Biochemist: The target is a CoA-binding protein from a Leptospiraceae bacterium: MENVVLEKLKKKDLKIFLIGATNDKTKYGNTIYRDLKSKNIEVYGINPKATTIENDKAYHTIHEPNVKPDILNFVVPPKIGIEIIRDAINSGFDNFWLQPGAESEEIISLLEANKKNYLAHSCVMVQTR

The starting design is a 63-residue minibinder: SAEEVLEELEELSAEFVEQVEMILDRYRNGSESDEDGDTPEEILDDLRMLFAMSSVEFRAILQ

The predicted pose of the binder on its target:
């Protein structure tokens, strides 16, 4: 494995912040959240409006959980994700996973300009099978 | 086995169809949740992400 973000999946106590986790079953943010939980991965659902996701505590911002994540996993449209990514960069987060459809040229250029690790065009559900 | 692959494809296909129908229902009838937007742009964003994610999942089963 050559990708730094993908290599984080080998970590014993992997912690993932899932940006775009939701109770809305029509969205992949719900599907991914339930999938990661079923694999006993420590996932923190980040959603600006939800206080719970699948009856678990949820968090409104990437700053609310009292842990450092190994991966920030984005499953929101790029126009929403880019603002959260700017905040994460300025706050010292280093490892970004962009689900299929969450990436944009602007986001990738921003991450590269700031020397951040990222993975795009890959699905965490597939990579954790 | 070929039977296991077919079962995975059928399950993923059923999920895909269900998700498309639920997104279209939001466009037709409006959202039931304050979390969901139902403007044409928001519906299109959801469809784009659904297609991108599903494509990766289908490809993974067939590899």

Where do they meet?

Structural biologist: The binder's second helix lies across target Tyr28, Val75 to Pro77 and Gln99 to Ala102, reaching Cys123 and Val126. Its first helix and connecting loop sit near target Thr26 and Lys27. Every structure and binding effect here is predicted, and none is measured.

Biochemist: Which way does predicted binding move with Ala60 to Trp, late in the binder's second helix?

Structural biologist: Downward. Ala60 rests against target Val126, and with tryptophan no reliable pose emerges. The ring may be too bulky there.

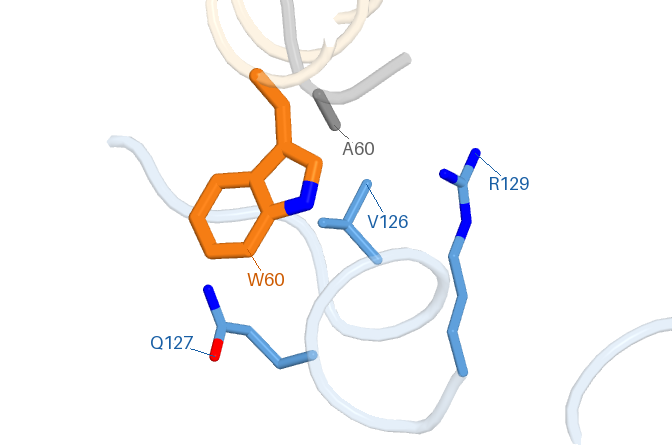
Ala60 to Trp near target Val126, with the old side chain gray, the new one orange and target residues blue. In every panel, a dashed line is a polar contact in that particular model; only those that persist from model to model count as bonds in the text.

Biochemist: Would Gln19 to Trp and Met22 to Ser in the first helix, plus Val56 to Leu in the second, bind weaker or stronger?

Structural biologist: Weaker, the prediction says. Trp19 gains contact with target Tyr28 and a hydrogen bond to target Thr26's backbone, while Leu56 keeps target Pro100. But Ser22 only grazes Thr26, and binder Ser54 and Glu57 lose their hydrogen bonds to Tyr28. No single edit can be blamed.

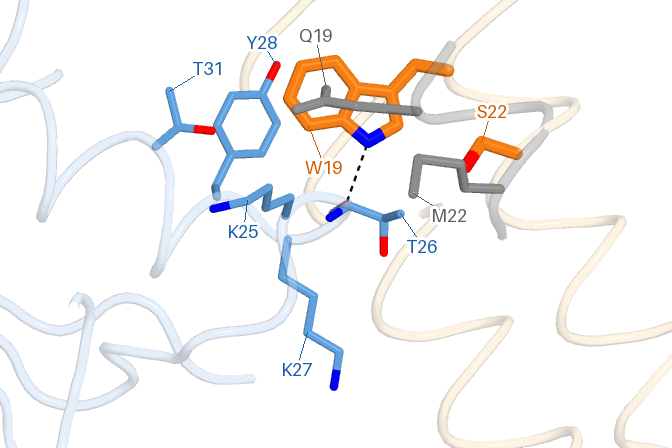
Gln19 to Trp and Met22 to Ser near target Thr26 and Tyr28.

Biochemist: Would Leu50 to Met, in the second helix, hurt the binder's grip?

Structural biologist: Yes, it is expected to. Leu50 lies against target Tyr28, and the more flexible methionine leaves the pose uncertain.

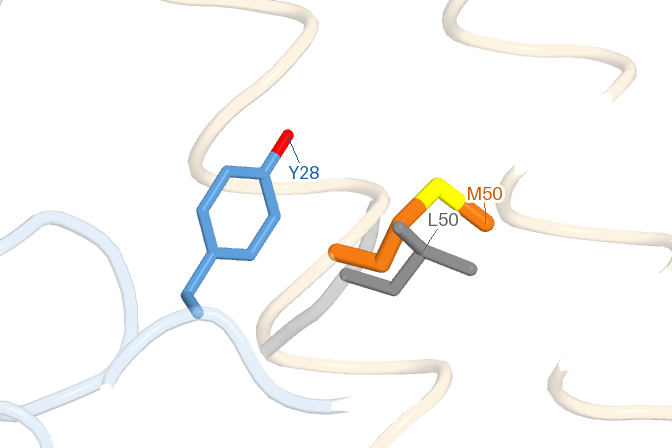
Leu50 to Met beside target Tyr28.

Biochemist: What do Glu35 to Asp in the loop, Met49 to Ala and Ser54 to Val do to affinity?

Structural biologist: They lower predicted affinity, and no dependable pose remains. Originally, Glu35 and Ser54 hydrogen-bond to target Thr22 and Tyr28 respectively, and Met49 covers target Val75, Val76, Gly101 and Ala102. Any of the edits could be responsible.

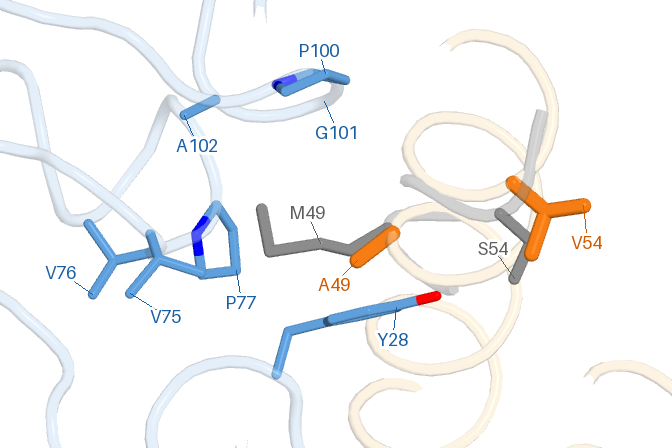
Met49 to Ala and Ser54 to Val near target Val75, Val76 and Tyr28.

Biochemist: Where does binding go with Glu32 to Pro, Ser33 to Val and Glu57 to Arg?

Structural biologist: Upward in the prediction, so this becomes the incumbent, the design that later edits build on. Loop positions 32 and 33 make no lasting target contact before or after. Arg57 keeps the hydrogen bond to target Tyr28, and its longer chain reaches target Met125. Binder Glu8 also gains a salt bridge to target Arg129, Gln19 meets Tyr28, and Arg26 hydrogen-bonds to target Thr26. The edits share the credit.

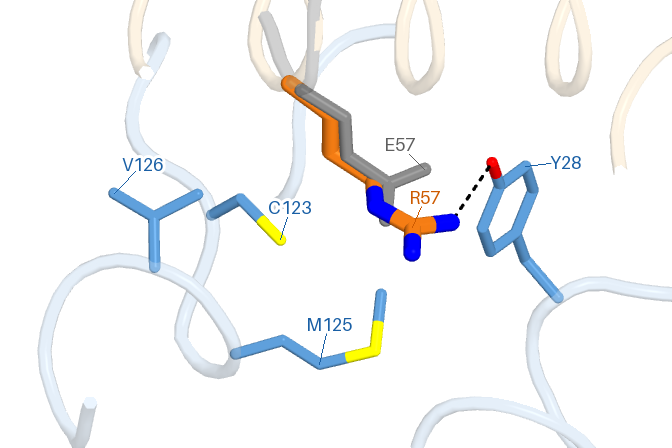
Glu57 to Arg near target Tyr28 and Met125.

Biochemist: Would Gln19 to Val bind weaker than the incumbent, or stronger?

Structural biologist: Probably neither; they are predicted to be roughly equal. The side chain trades target Tyr28 for Thr26, and binder Glu35 gains hydrogen bonds to target Thr22 and Asn47. The incumbent stays.

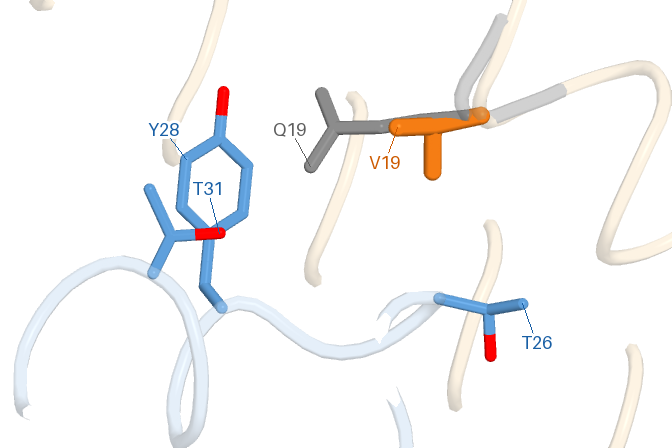
Gln19 to Val near target Thr26 and Tyr28.

Biochemist: Would Met49 to Gly loosen the grip?

Structural biologist: Yes, modelled binding weakens. Glycine gives up the patch around target Val75 and Val76, merely brushing Tyr28 and Pro100. That probably leaves nonpolar surface uncovered, and glycine also tends to destabilize helices.

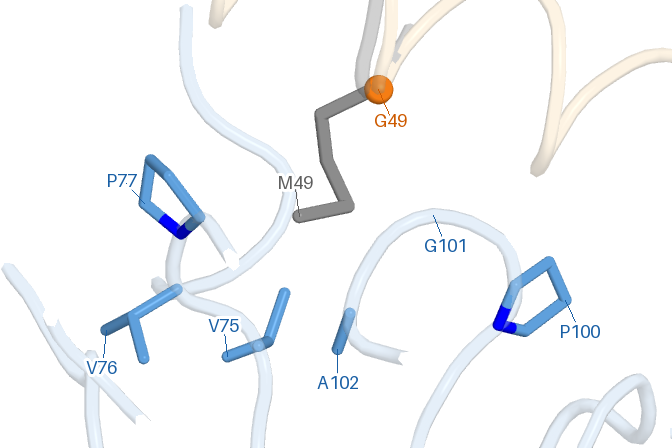
Met49 to Gly near target Val75, Val76 and Pro100.

Biochemist: What does Glu8 to Arg, in the first helix, do to affinity?

Structural biologist: Nothing meaningful in the prediction, and it is not kept. The salt bridge with target Arg129 becomes a meeting of like charges, so that bridge seems to contribute little.

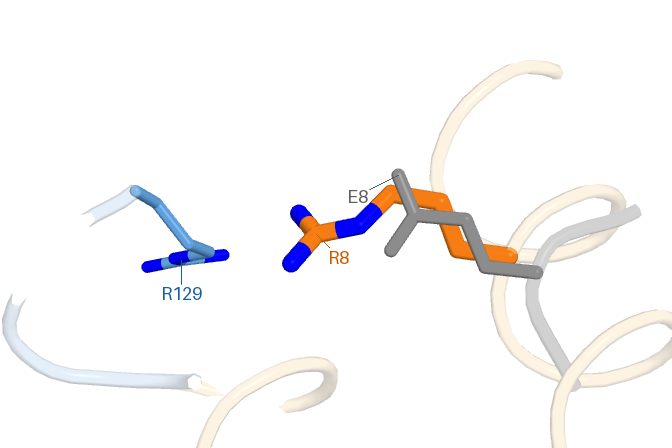
Glu8 to Arg beside target Arg129.

Biochemist: Which way does binding move with Met53 to Phe?

Structural biologist: Sharply downward, as computed. In the second helix, Met53 nestles among target Tyr28, Ile32, Gln99, Pro100 and Cys123. Phenylalanine keeps those and adds Val75, so the local contacts don't explain the drop. Perhaps a rigid ring fits poorly where methionine can bend.

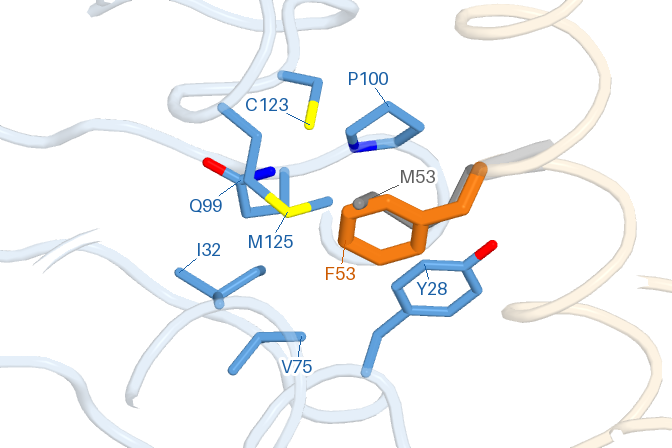
Met53 to Phe among target Tyr28, Ile32, Val75 and Pro100.

Biochemist: Is Asp46 to Gln, in the second helix, weaker or stronger?

Structural biologist: About equal in predicted binding, so the incumbent stands. Glutamine still touches target Lys27 and adds a hydrogen bond to target Thr26, while binder Gln19 leaves Tyr28. A negative charge appears unnecessary here.

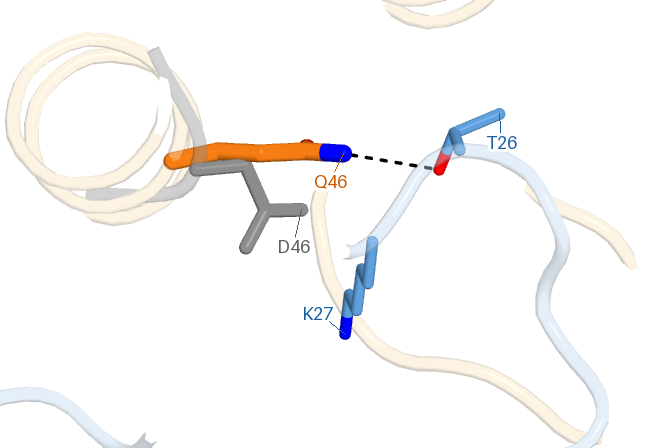
Asp46 to Gln beside target Thr26 and Lys27.

Biochemist: Would Glu15 to Ile, Asp46 to Ser and Met53 to Ser hurt the grip?

Structural biologist: Yes, the predicted loss is large. Position 15 loses its faint touch on target Tyr28 and Thr31, Ser46 scarcely reaches Lys27, and Ser53 retains only Tyr28. Emptying methionine's pocket is a plausible cause, though this trial cannot isolate it.

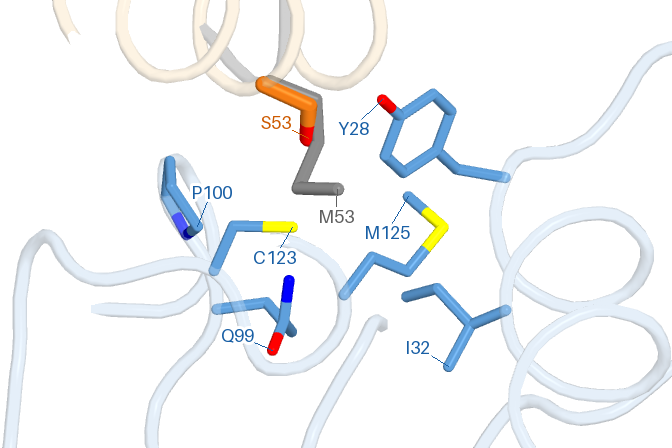
Met53 to Ser near target Tyr28, Ile32 and Pro100.

Biochemist: What does Leu50 to Met do to affinity, now on the incumbent?

Structural biologist: It lowers predicted affinity again. Methionine still contacts target Tyr28, though binder Arg26 no longer nestles against target Thr26. Both backgrounds suggest that leucine's branched shape fits better.

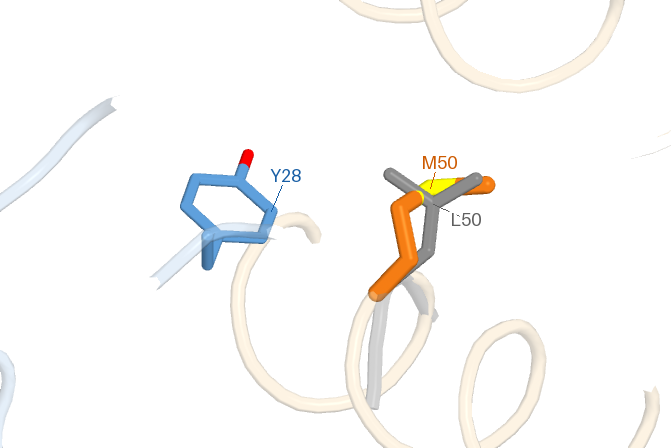
Leu50 to Met beside target Tyr28.

Biochemist: Where does binding go with Arg48 to Asn, Met53 to Tyr and Ser54 to Gly?

Structural biologist: Far downward in the prediction, with no trustworthy pose. Arg48 has no lasting contact to lose, and Ser54 only skims target Tyr28. Another ring at 53 is suspect, but glycine could also unsettle the helix.

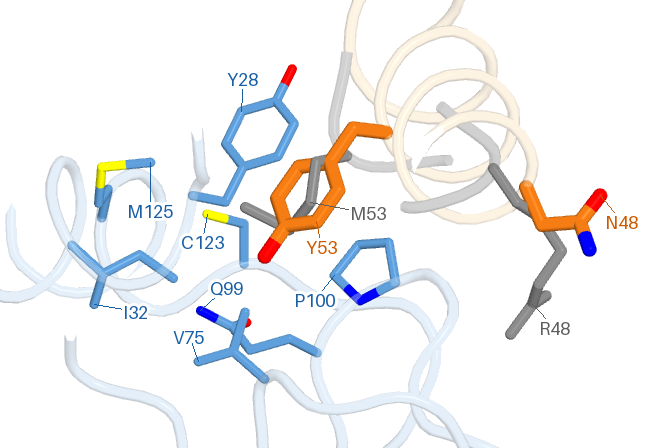
Met53 to Tyr and Arg48 to Asn, with target Tyr28, Ile32 and Pro100.

Biochemist: Would Met49 to Phe bind weaker or stronger?

Structural biologist: Weaker, by the prediction. The ring keeps methionine's partners and adds target Pro77, but binder Leu50 loses Tyr28 and the Glu8 salt bridge goes. The bulk may disturb neighboring packing.

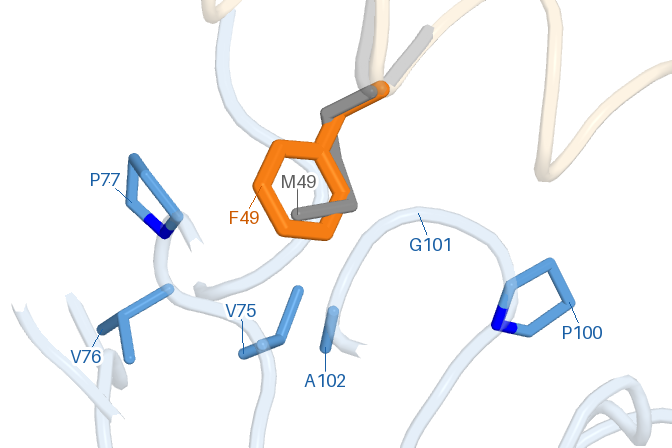
Met49 to Phe near target Val75, Val76 and Pro77.

Biochemist: Would Glu8 to Tyr, Gln19 to Val and Asp46 to Gln cost any grip?

Structural biologist: Yes, a great deal in the prediction. Tyr8 lets go of target Arg129, Val19 moves to Thr26, and Gln46 stays on Lys27. Binder Asp45 also loses its salt bridge to target Lys79. Val19 and Gln46 are each neutral alone, so either Tyr8 or the combination is costly.

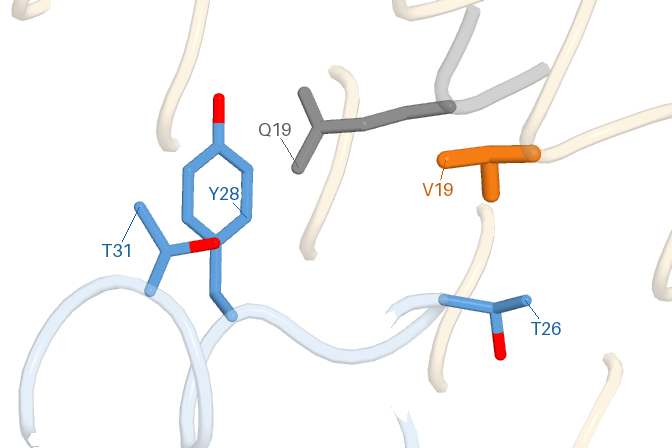
Gln19 to Val near target Thr26 and Tyr28.

Biochemist: What does Arg57 to Trp do to affinity?

Structural biologist: It lowers predicted affinity steeply. Tryptophan lies against target Met125, Val126 and Arg129, but gives up both packing and the hydrogen bond with Tyr28. Glutamate and arginine each make that bond, suggesting this position suits a flexible polar chain.

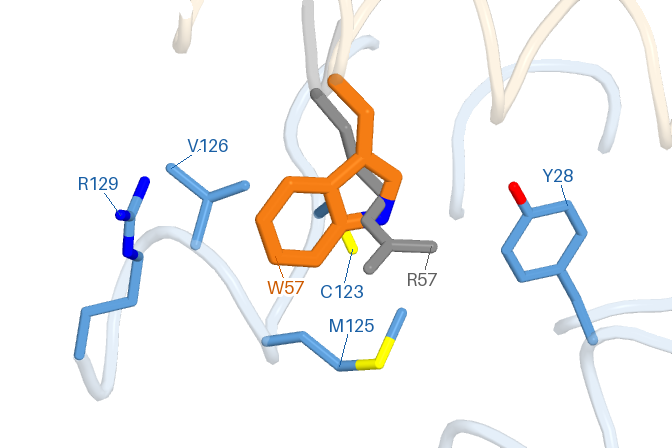
Arg57 to Trp near target Tyr28, Met125, Val126 and Arg129.

Biochemist: Which way does binding move with Met49 to Ile?

Structural biologist: Upward, as modelled, making this the new incumbent. Isoleucine keeps target Val75, Val76 and Gly101, releases Ala102, and adds Tyr28 and Pro77. Binder Arg57 now touches target Cys123 too. A compact, branched chain seems to fill space that glycine leaves empty, without phenylalanine's bulk.

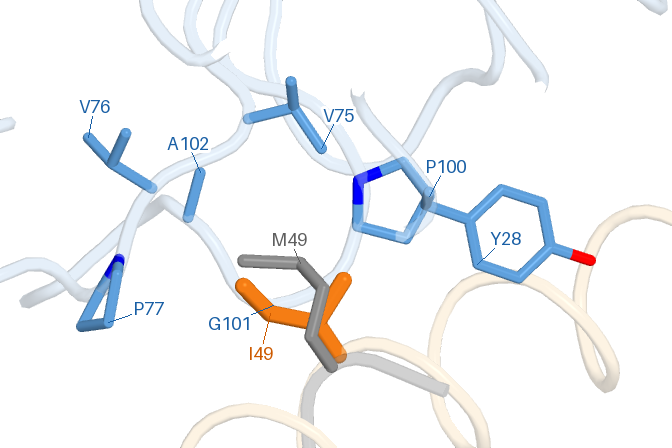
Met49 to Ile among target Tyr28, Val75, Val76 and Pro77.

Biochemist: Would Glu15 to Lys, Val33 to Lys and Asp45 to Leu bind weaker or stronger?

Structural biologist: Much weaker in the prediction, and the pose shifts. Neither lysine holds a contact, whereas the incumbent's Val33 touches target Asn23 and Asp24. Position 45 abandons target Pro77 and the Lys79 salt bridge for the patch around Val75. Leucine may draw the helix out of register, but the lysines could contribute.

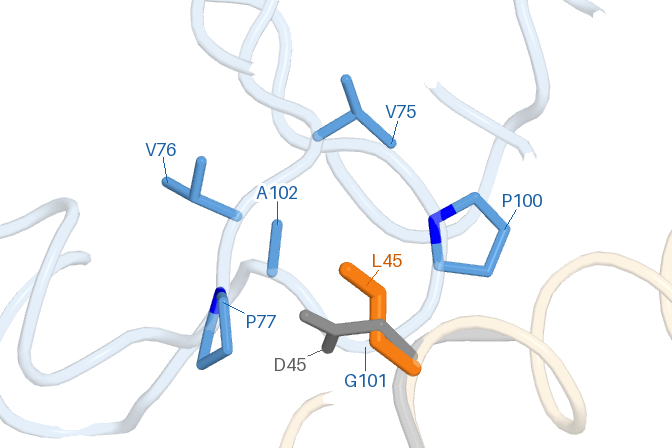
Asp45 to Leu near target Val75, Val76 and Pro77, with the old binder laid onto the new pose.

Biochemist: Would Ile23 to His, Asp36 to Gln and Ile49 to Phe hurt the grip?

Structural biologist: Yes, predicted binding falls a long way. His23, in the first helix, gains contact with target Thr26, but Gln36 in the loop loses the salt bridge to target Lys49, and Phe49 loses Tyr28. That fits the earlier phenylalanine trial, without singling out one edit.

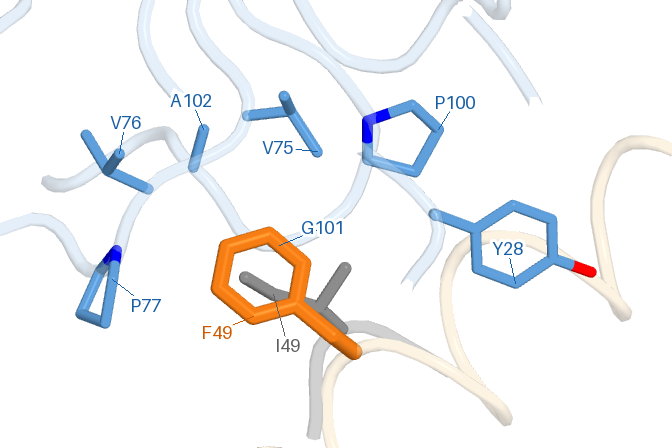
Ile49 to Phe near target Tyr28, Val75 and Pro77.

Biochemist: Which design comes out best overall?

Structural biologist: The one carrying Glu32 to Pro, Ser33 to Val, Met49 to Ile and Glu57 to Arg. It is predicted to bind far better than the start, with a confidently modelled interface: SAEEVLEELEELSAEFVEQVEMILDRYRNGSPVDEDGDTPEEILDDLRILFAMSSVRFRAILQ

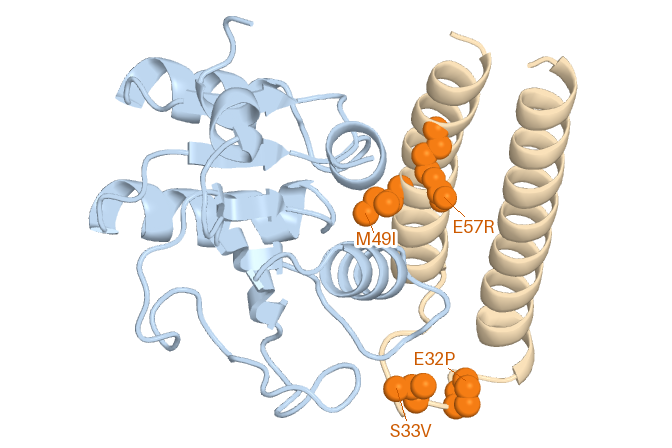
The final complex, target pale blue and binder pale orange, with side chains that differ from the start as orange spheres.

Biochemist: So what does this target want from a binder?

Structural biologist: The predictions favor a helix with closely fitted nonpolar side chains around target Tyr28: isoleucine at binder position 49, leucine at 50 and methionine at 53. They favor arginine at 57, hydrogen-bonding to Tyr28, and alanine over tryptophan at 60. The best design also keeps binder Glu41 and Asp45 paired with target Lys79, though neither is tested alone. Binder positions 8, 19 and 46 each tolerate a single edit, but changing them together can be costly. The predictions disfavor aromatic rings at 49, 53, 57 and 60, and stripping the side chain from 49. Shape appears to matter more here than added contact.